# Substitutions in a minibinder against a 7TM-DISM receptor protein

The target is a 7TM-DISM receptor extracellular domain-containing protein from Bacteroidota.

Target sequence: MAKLLLYTLILFSATVQAQSYDKWEIYQNRKEVSSFNNKKETSDERRVLLLNRFLEGPGFFVIEFQPAAEQAEWIRTIAFYDSTDKPIREYNNTLFLQIHNSEIAGIMEGRQKVRVYSWAVPKDPALAATVRVRRLLLCTLYTR

Starting binder sequence: SLSAEALEKLRERLLSELASEFVDELKRKTDYSLDDIGFLAKHIFRQAFPAAFPSDEAFDAFWDRFMARRRAQ

The predicted pose of the binder on its target:
Amino acid sequence: MAKLLLYTLILFSATVQAQSYDKWEIYQNRKEVSSFNNKKETSDERRVLLLNRFLEGPGFFVIEFQPAAEQAEWIRTIAFYDSTDKPIREYNNTLFLQIHNSEIAGIMEGRQKVRVYSWAVPKDPALAATVRVRRLLLCTLYTR
Amino acid sequence: SLSAEALEKLRERLLSELASEFVDELKRKTDYSLDDIGFLAKHIFRQAFPAAFPSDEAFDAFWDRFMARRRAQ
């Protein structure tokens, strides 16, 4: 009863402000360390510095995707690659990646930099077999 | 008909009840602090209901009021 009334009220009061672009936000310990959208293409590498003292403490690293259009039929992957373009870790089917500082510290261990990519494929296996995956570079992570 | 003020108060209450469900789910699943849960729930809630607010500023203001009330409990 209450949920149905809430949905009705939300739909009645919904606004027209639609997001025109895909948007990415990256947080370290709840602080935004990078954000961008696909409105402006740039060749500049987005560099994110992760301080070791923050990675040794409690907290988490977040990558959030806010799509411009609803795409319920897609599987989005966010992945971490080393300097030789080999995968370190992949997180499938996520628009909101949240991982503990200990996990991101493990990804960065022994590395000067790590590249973070995202891509999407159709949920339908037949369509997925026909799609050429294009990786979007989200950022390059460094430690100090 | 209901006054604009009364409708706005009802909407605020119902959105707060929905927001509480997101916070409570995270509390059941995690041992995170309320601040961590508030951050995660805020972003997950916004993704779930992107059209519920006319602007990011309106959503941020709602979330701050909601969390202030939640912390007072």

All structures and effects on binding described here are a prediction model's estimates, and none has been measured.

1. What happens when the starting design takes Phe39→Val, in its second helix? Result: Predicted binding is far weaker. Phe39 lies against the target's Tyr27, Arg30 and Phe60, whereas the valine mutant cannot be placed on the target with confidence. A short, branched side chain probably fails to span the surface that the ring covers. The starting design remains the current lead.

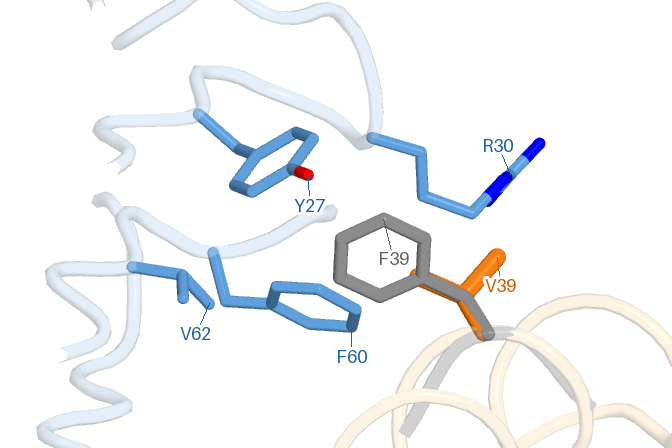
Phe39→Val laid onto the earlier pose, with the old side chain in gray, the new one in orange and target Tyr27, Arg30, Phe60 and Val62 in blue. Throughout, dashed lines are the polar contacts of just the one model drawn; a bond that most other predictions lack is treated as absent in the text.

2. How does Phe39→Tyr fare at the same position? Result: This mutant comes out far behind in the prediction and is set aside. The packing against target Tyr27, Arg30 and Phe60 gives way to an uncertain binding mode. Tyrosine adds only a hydroxyl, so a plausible cause is that this polar tip would be buried without a hydrogen-bond partner.

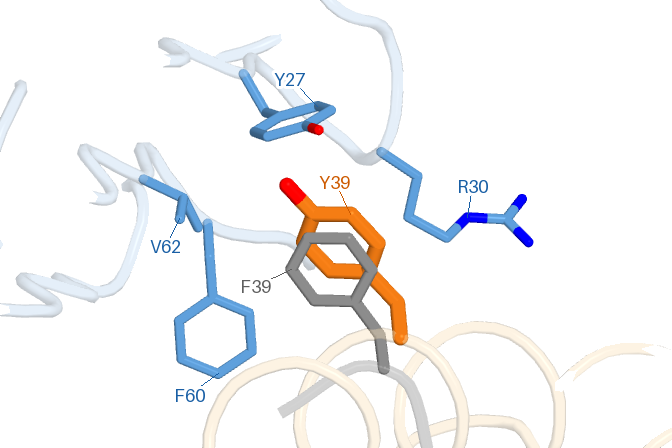
Phe39→Tyr beside target Tyr27, Arg30, Phe60 and Val62.

3. What does Arg46→Leu do, farther along the binder's second helix? Result: Predicted affinity is about the same, and the current lead stays. Arginine forms a salt bridge with target Glu25, while leucine has no lasting partner. Elsewhere, binder Tyr32 gains packing against target Phe60 and Gln98. Either the salt bridge contributes little or the new packing offsets its loss.

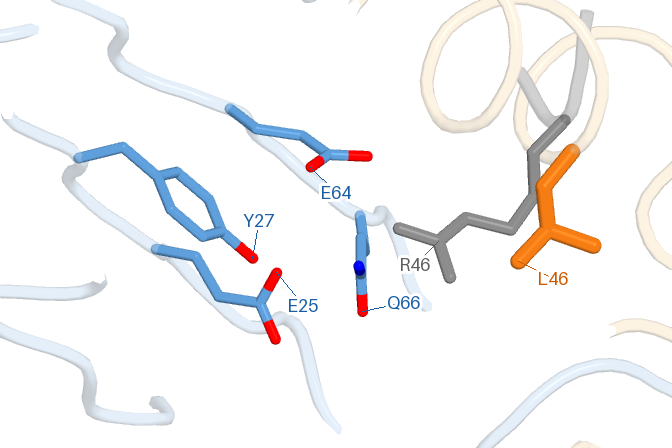
Arg46→Leu with target Glu25, Tyr27, Glu64 and Gln66.

4. How does Ala51→Met, in the loop after that helix, compare with the current lead? Result: The two rank about level, so alanine is retained. Ala51 only grazes target Ala14 and Thr15. The longer methionine reaches target Val16, and binder Gln47 gains a hydrogen bond to target Glu64, but these additions bring no evident benefit.

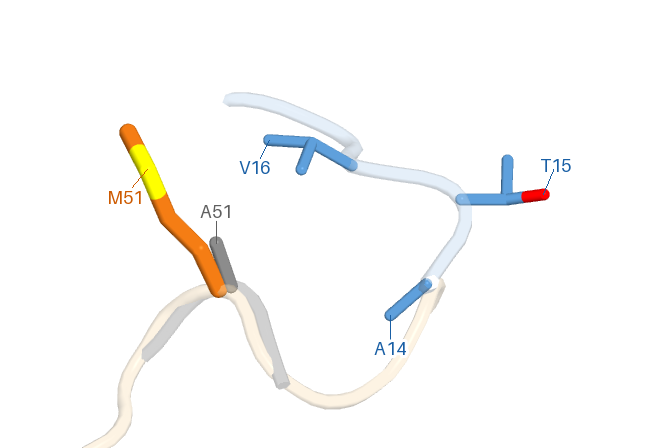
Ala51→Met near target Ala14, Thr15 and Val16.

5. What is the effect of Leu26→Met, in the binder's first helix? Result: Predicted affinity increases greatly, and this mutant becomes the current lead. Leucine makes no persistent contact with the target, and methionine merely brushes target Gln98, which hardly explains so large a change. The binder also shifts its pose, however. Its Asp31 now rests against target Pro58 and hydrogen-bonds to target His100, its Tyr32 meets target Gly59, and its Arg46 loses the salt bridge to target Glu25. The flexible, unbranched methionine may act indirectly, letting the nearby binder loop settle onto the target.

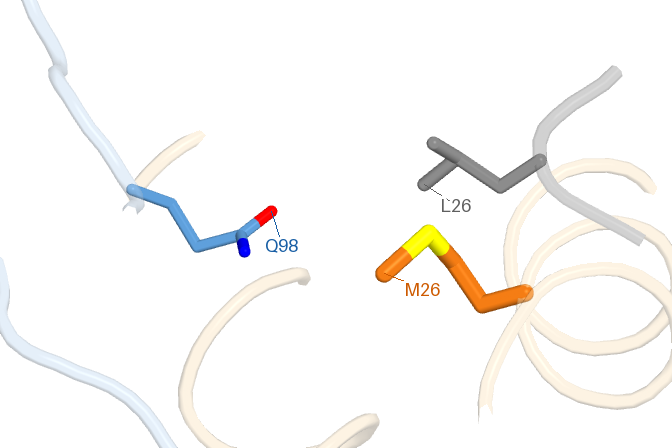
Leu26→Met next to target Gln98.

6. With Met26 in place, what does Phe39→Trp do in the binder's second helix? Result: Predicted binding is stronger, and the current lead now carries Leu26→Met/Phe39→Trp. Tryptophan keeps the contacts that phenylalanine makes with target Tyr27, Arg30 and Phe60, and extends to target Val62. Its broad indole ring probably covers this largely nonpolar patch more fully, without the projecting hydroxyl of tyrosine.

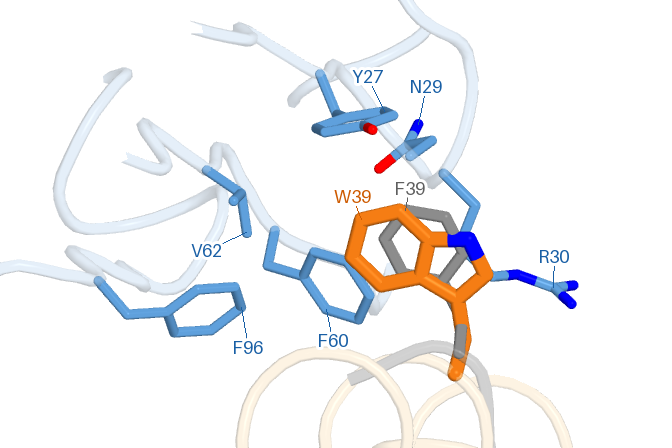
Phe39→Trp among target Tyr27, Asn29, Arg30, Phe60, Val62 and Phe96.

7. What follows from Asp35→Trp, a turn earlier in the same helix? Result: The substitution is computed to be strongly unfavorable and is dropped. Both side chains only skim target Arg30. Binder Gln47 gains packing and a backbone hydrogen bond with target Leu95, while binder Asp31 comes away from target Pro58. The direct contacts do not explain the size of the loss, though the new bulk may disturb the fit, or a negative charge near Arg30 may be useful.

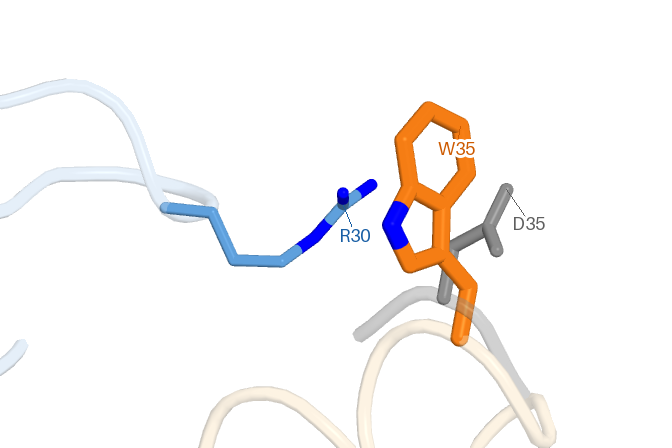
Asp35→Trp beside target Arg30.

8. How does the binder respond to Trp39→Asn in its second helix? Result: Predicted affinity decreases sharply, so tryptophan stays. Its ring spreads over target Tyr27, Arg30, Phe60 and Val62, but asparagine yields no reliable placement of the binder. A small polar amide presumably cannot replace that surface, in keeping with the earlier outcome for valine.

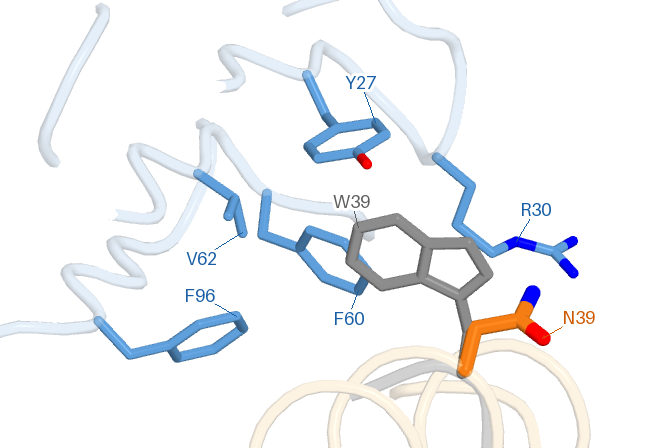
Trp39→Asn laid onto the earlier pose, with target Tyr27, Arg30, Phe60, Val62 and Phe96.

9. What about Leu40→Asn, at the next binder position? Result: The mutant ranks far lower than the current lead. Leucine nestles against target Phe60, Phe96 and Gln98, and with asparagine the modelled complex becomes uncertain. The two side chains are broadly alike in shape, which suggests that the main problem is placing a polar group against the phenylalanine rings.

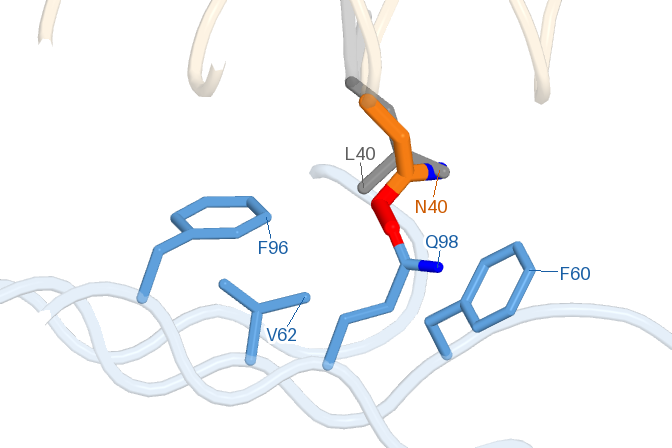
Leu40→Asn with target Phe60, Val62, Phe96 and Gln98.

10. Where does His43→Arg, also in the second helix, place the binder? Result: It comes out behind in the prediction, and histidine is kept. Either residue leans on target Phe96, so the contacts alone do not account for the difference. A compact ring may suit that aromatic neighbor better than a long, charged side chain does.

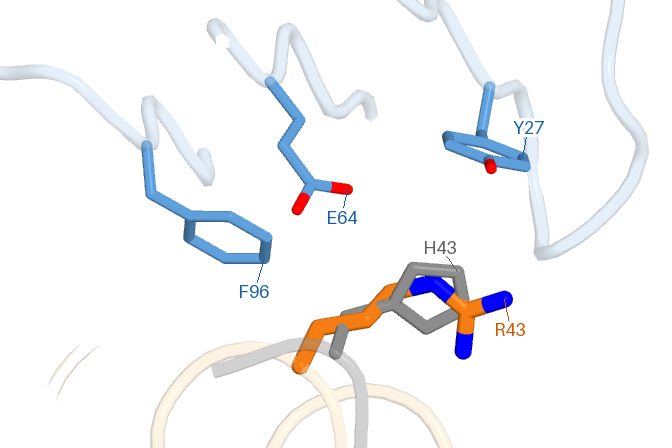
His43→Arg near target Tyr27, Glu64 and Phe96.

11. What does Asp31→Glu do in the loop between the binder's first two helices? Result: Predicted binding is weaker, leaving the current lead in place. Aspartate touches target Pro58 and hydrogen-bonds to target His100. Glutamate maintains neither interaction, and binder Tyr32 also loses its contact with target Gly59. Since the charge is unchanged, the likely issue is geometry, with the extra methylene carrying the carboxylate out of position.

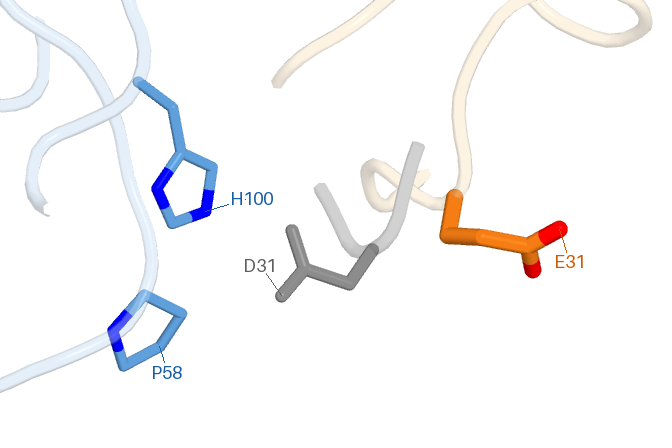
Asp31→Glu beside target Pro58 and His100.

12. How does Ala61→Gly, in the binder's third helix, affect the prediction? Result: The substitution is computed to be roughly neutral and is not carried forward. Neither residue has a stable contact with the target. Glycine often destabilizes helices, but no such cost shows in this ranking.

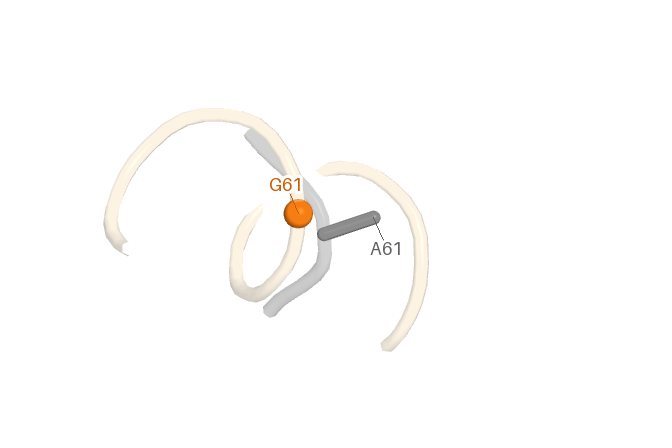
Ala61→Gly, with no target residue near enough to be drawn.

13. What happens with Asp31→His, back in the binder's loop? Result: Predicted affinity decreases, so aspartate remains. Histidine gives up both the packing against target Pro58 and the hydrogen bond to target His100, and a new contact between binder Gln47 and target Leu95 does not make up for them. Together with the glutamate mutant, this suggests that the site prefers a short side chain with a precisely placed hydrogen-bond acceptor.

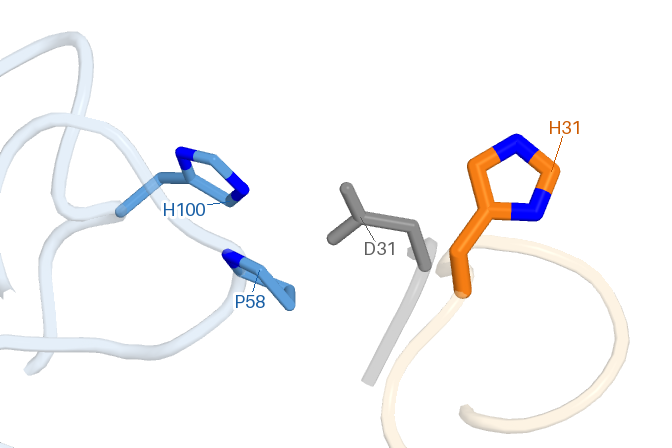
Asp31→His with target Pro58 and His100.

14. What is the effect of Ser1→Gly, at the binder's amino terminus? Result: Predicted binding is essentially unchanged, as is the current lead. This position holds no regular contact with the target before or after, so removing the serine side chain presumably takes nothing from the interface.

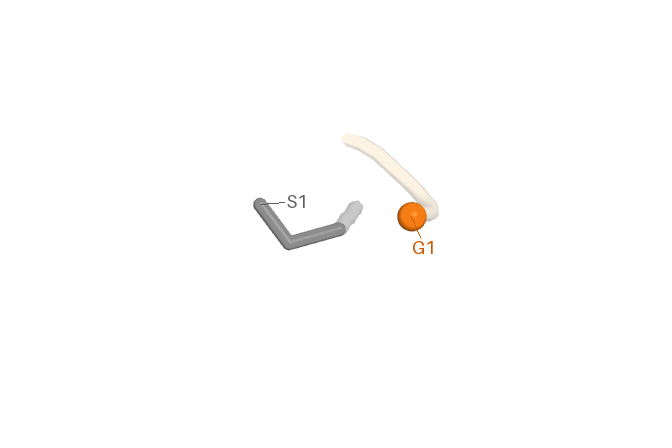
Ser1→Gly, with no target residue within drawing range.

15. How does Leu7→Phe fare in the binder's first helix? Result: It ranks alongside the current lead and is not adopted. Leucine has no consistent target partner, whereas phenylalanine lightly touches target Ile10, and binder Arg11 now lies against that residue too. As with Ala51→Met, added contact with the target's amino-terminal stretch appears to be worth little.

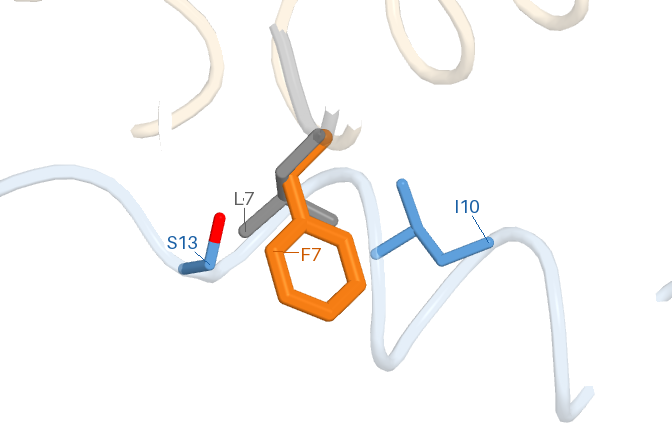
Leu7→Phe near target Ile10 and Ser13.

16. What does Gly38→Lys do in the binder's second helix? Result: The mutant comes out neither ahead nor behind in the prediction, and glycine stays. Although the position adjoins binder Trp39, neither residue engages the target in a lasting way. Successive helix residues face different directions, so the lysine probably points clear of the interface.

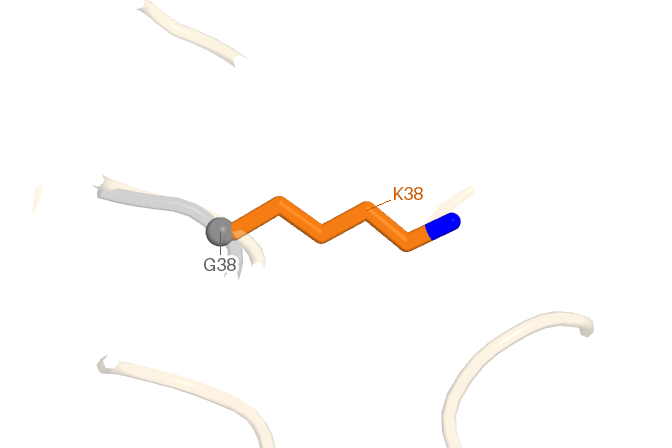
Gly38→Lys, with no target residue close enough to show.

17. How does Asp36→Ala, in the same helix, compare? Result: Predicted binding is much weaker, and the substitution is discarded. Aspartate forms a salt bridge with target Arg30 and sits against target Phe60; with alanine, the prediction finds no convincing arrangement of the two proteins. The charge pair probably anchors this end of the helix, and it may also hold Arg30 in place against binder Trp39.

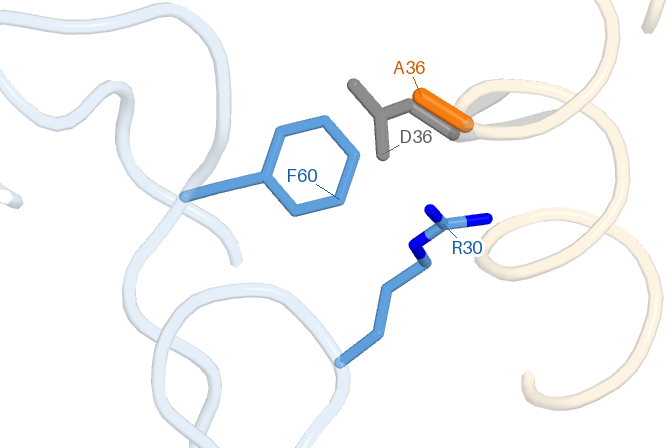
Asp36→Ala beside target Arg30 and Phe60.

18. What follows from Leu40→His, one turn farther along? Result: This substitution is computed to be highly unfavorable, so leucine is retained. Its fit against target Phe60, Phe96 and Gln98 is replaced by no dependable pose at all. Histidine and asparagine differ in shape but are both polar, which supports the inference that this position needs a hydrophobic side chain.

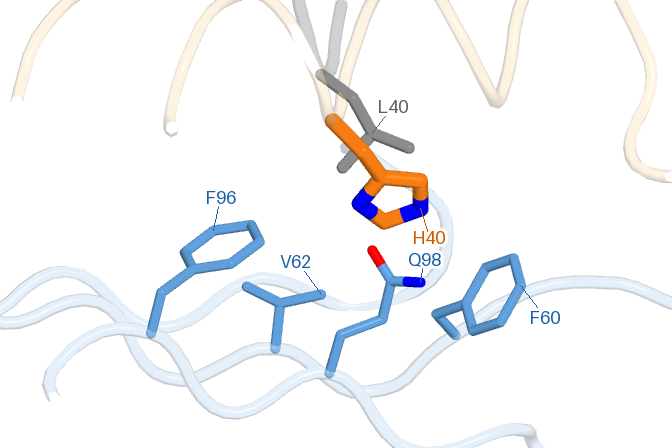
Leu40→His among target Phe60, Val62, Phe96 and Gln98.

19. What does Leu14→Phe do in the binder's first helix? Result: Predicted affinity stays about level, and the current lead stands. In the starting design Leu14 lies against target Leu5, Leu6 and Leu9, but in the current lead it has no sustained contact, and phenylalanine makes none either. This part of the helix seems to lie outside the present interface.

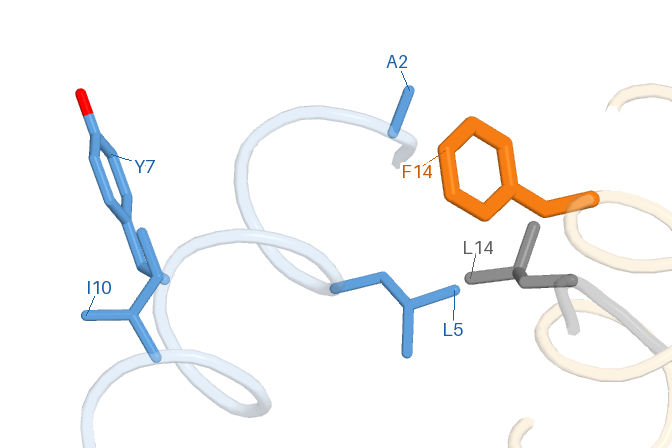
Leu14→Phe with target Ala2, Leu5, Tyr7 and Ile10.

The best design overall is Leu26→Met/Phe39→Trp. It ranks far higher than the starting design, and its interface is predicted with confidence.

Final binder sequence: SLSAEALEKLRERLLSELASEFVDEMKRKTDYSLDDIGWLAKHIFRQAFPAAFPSDEAFDAFWDRFMARRRAQ

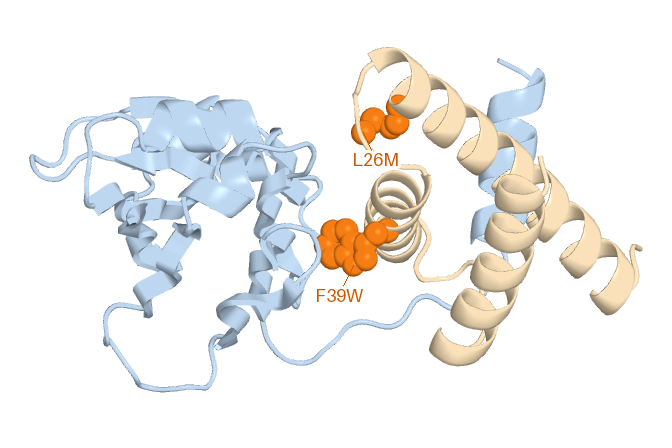
The final complex, with the target in pale blue, the binder in pale orange and the side chains from Leu26→Met/Phe39→Trp as orange spheres.

The predictions favor a binder that lays its second helix across the target's strands, around Tyr27, Phe60, Val62 and Phe96. Binder position 39 calls for a broad aromatic side chain, with tryptophan ahead of phenylalanine. Position 40 suits hydrophobic leucine, and position 36 suits an aspartate paired with target Arg30. At position 43, histidine is preferred to arginine against target Phe96. Binder Ile44 also meets that ring, and binder Gln47 hydrogen-bonds to the backbone of target Phe65, although neither is tested by substitution.

In the preceding binder loop, the predictions favor the short Asp31 against target Pro58 and His100. Binder Tyr32, also untested, lies against target Gly59, Phe60, Gln98 and His100 and hydrogen-bonds to Gln98. Methionine at binder position 26 brings the largest predicted gain despite scarcely touching the target, perhaps by helping to seat this loop.

On the binder, the predictions argue against valine, asparagine or tyrosine at 39, polar residues at 40, removal of the carboxylate at 36, tryptophan at 35, and glutamate or histidine at 31. They are largely indifferent to the salt bridge with target Glu25, to extra contacts with the target's amino-terminal stretch, and to the substitutions tried at binder positions 1, 14, 38 and 61.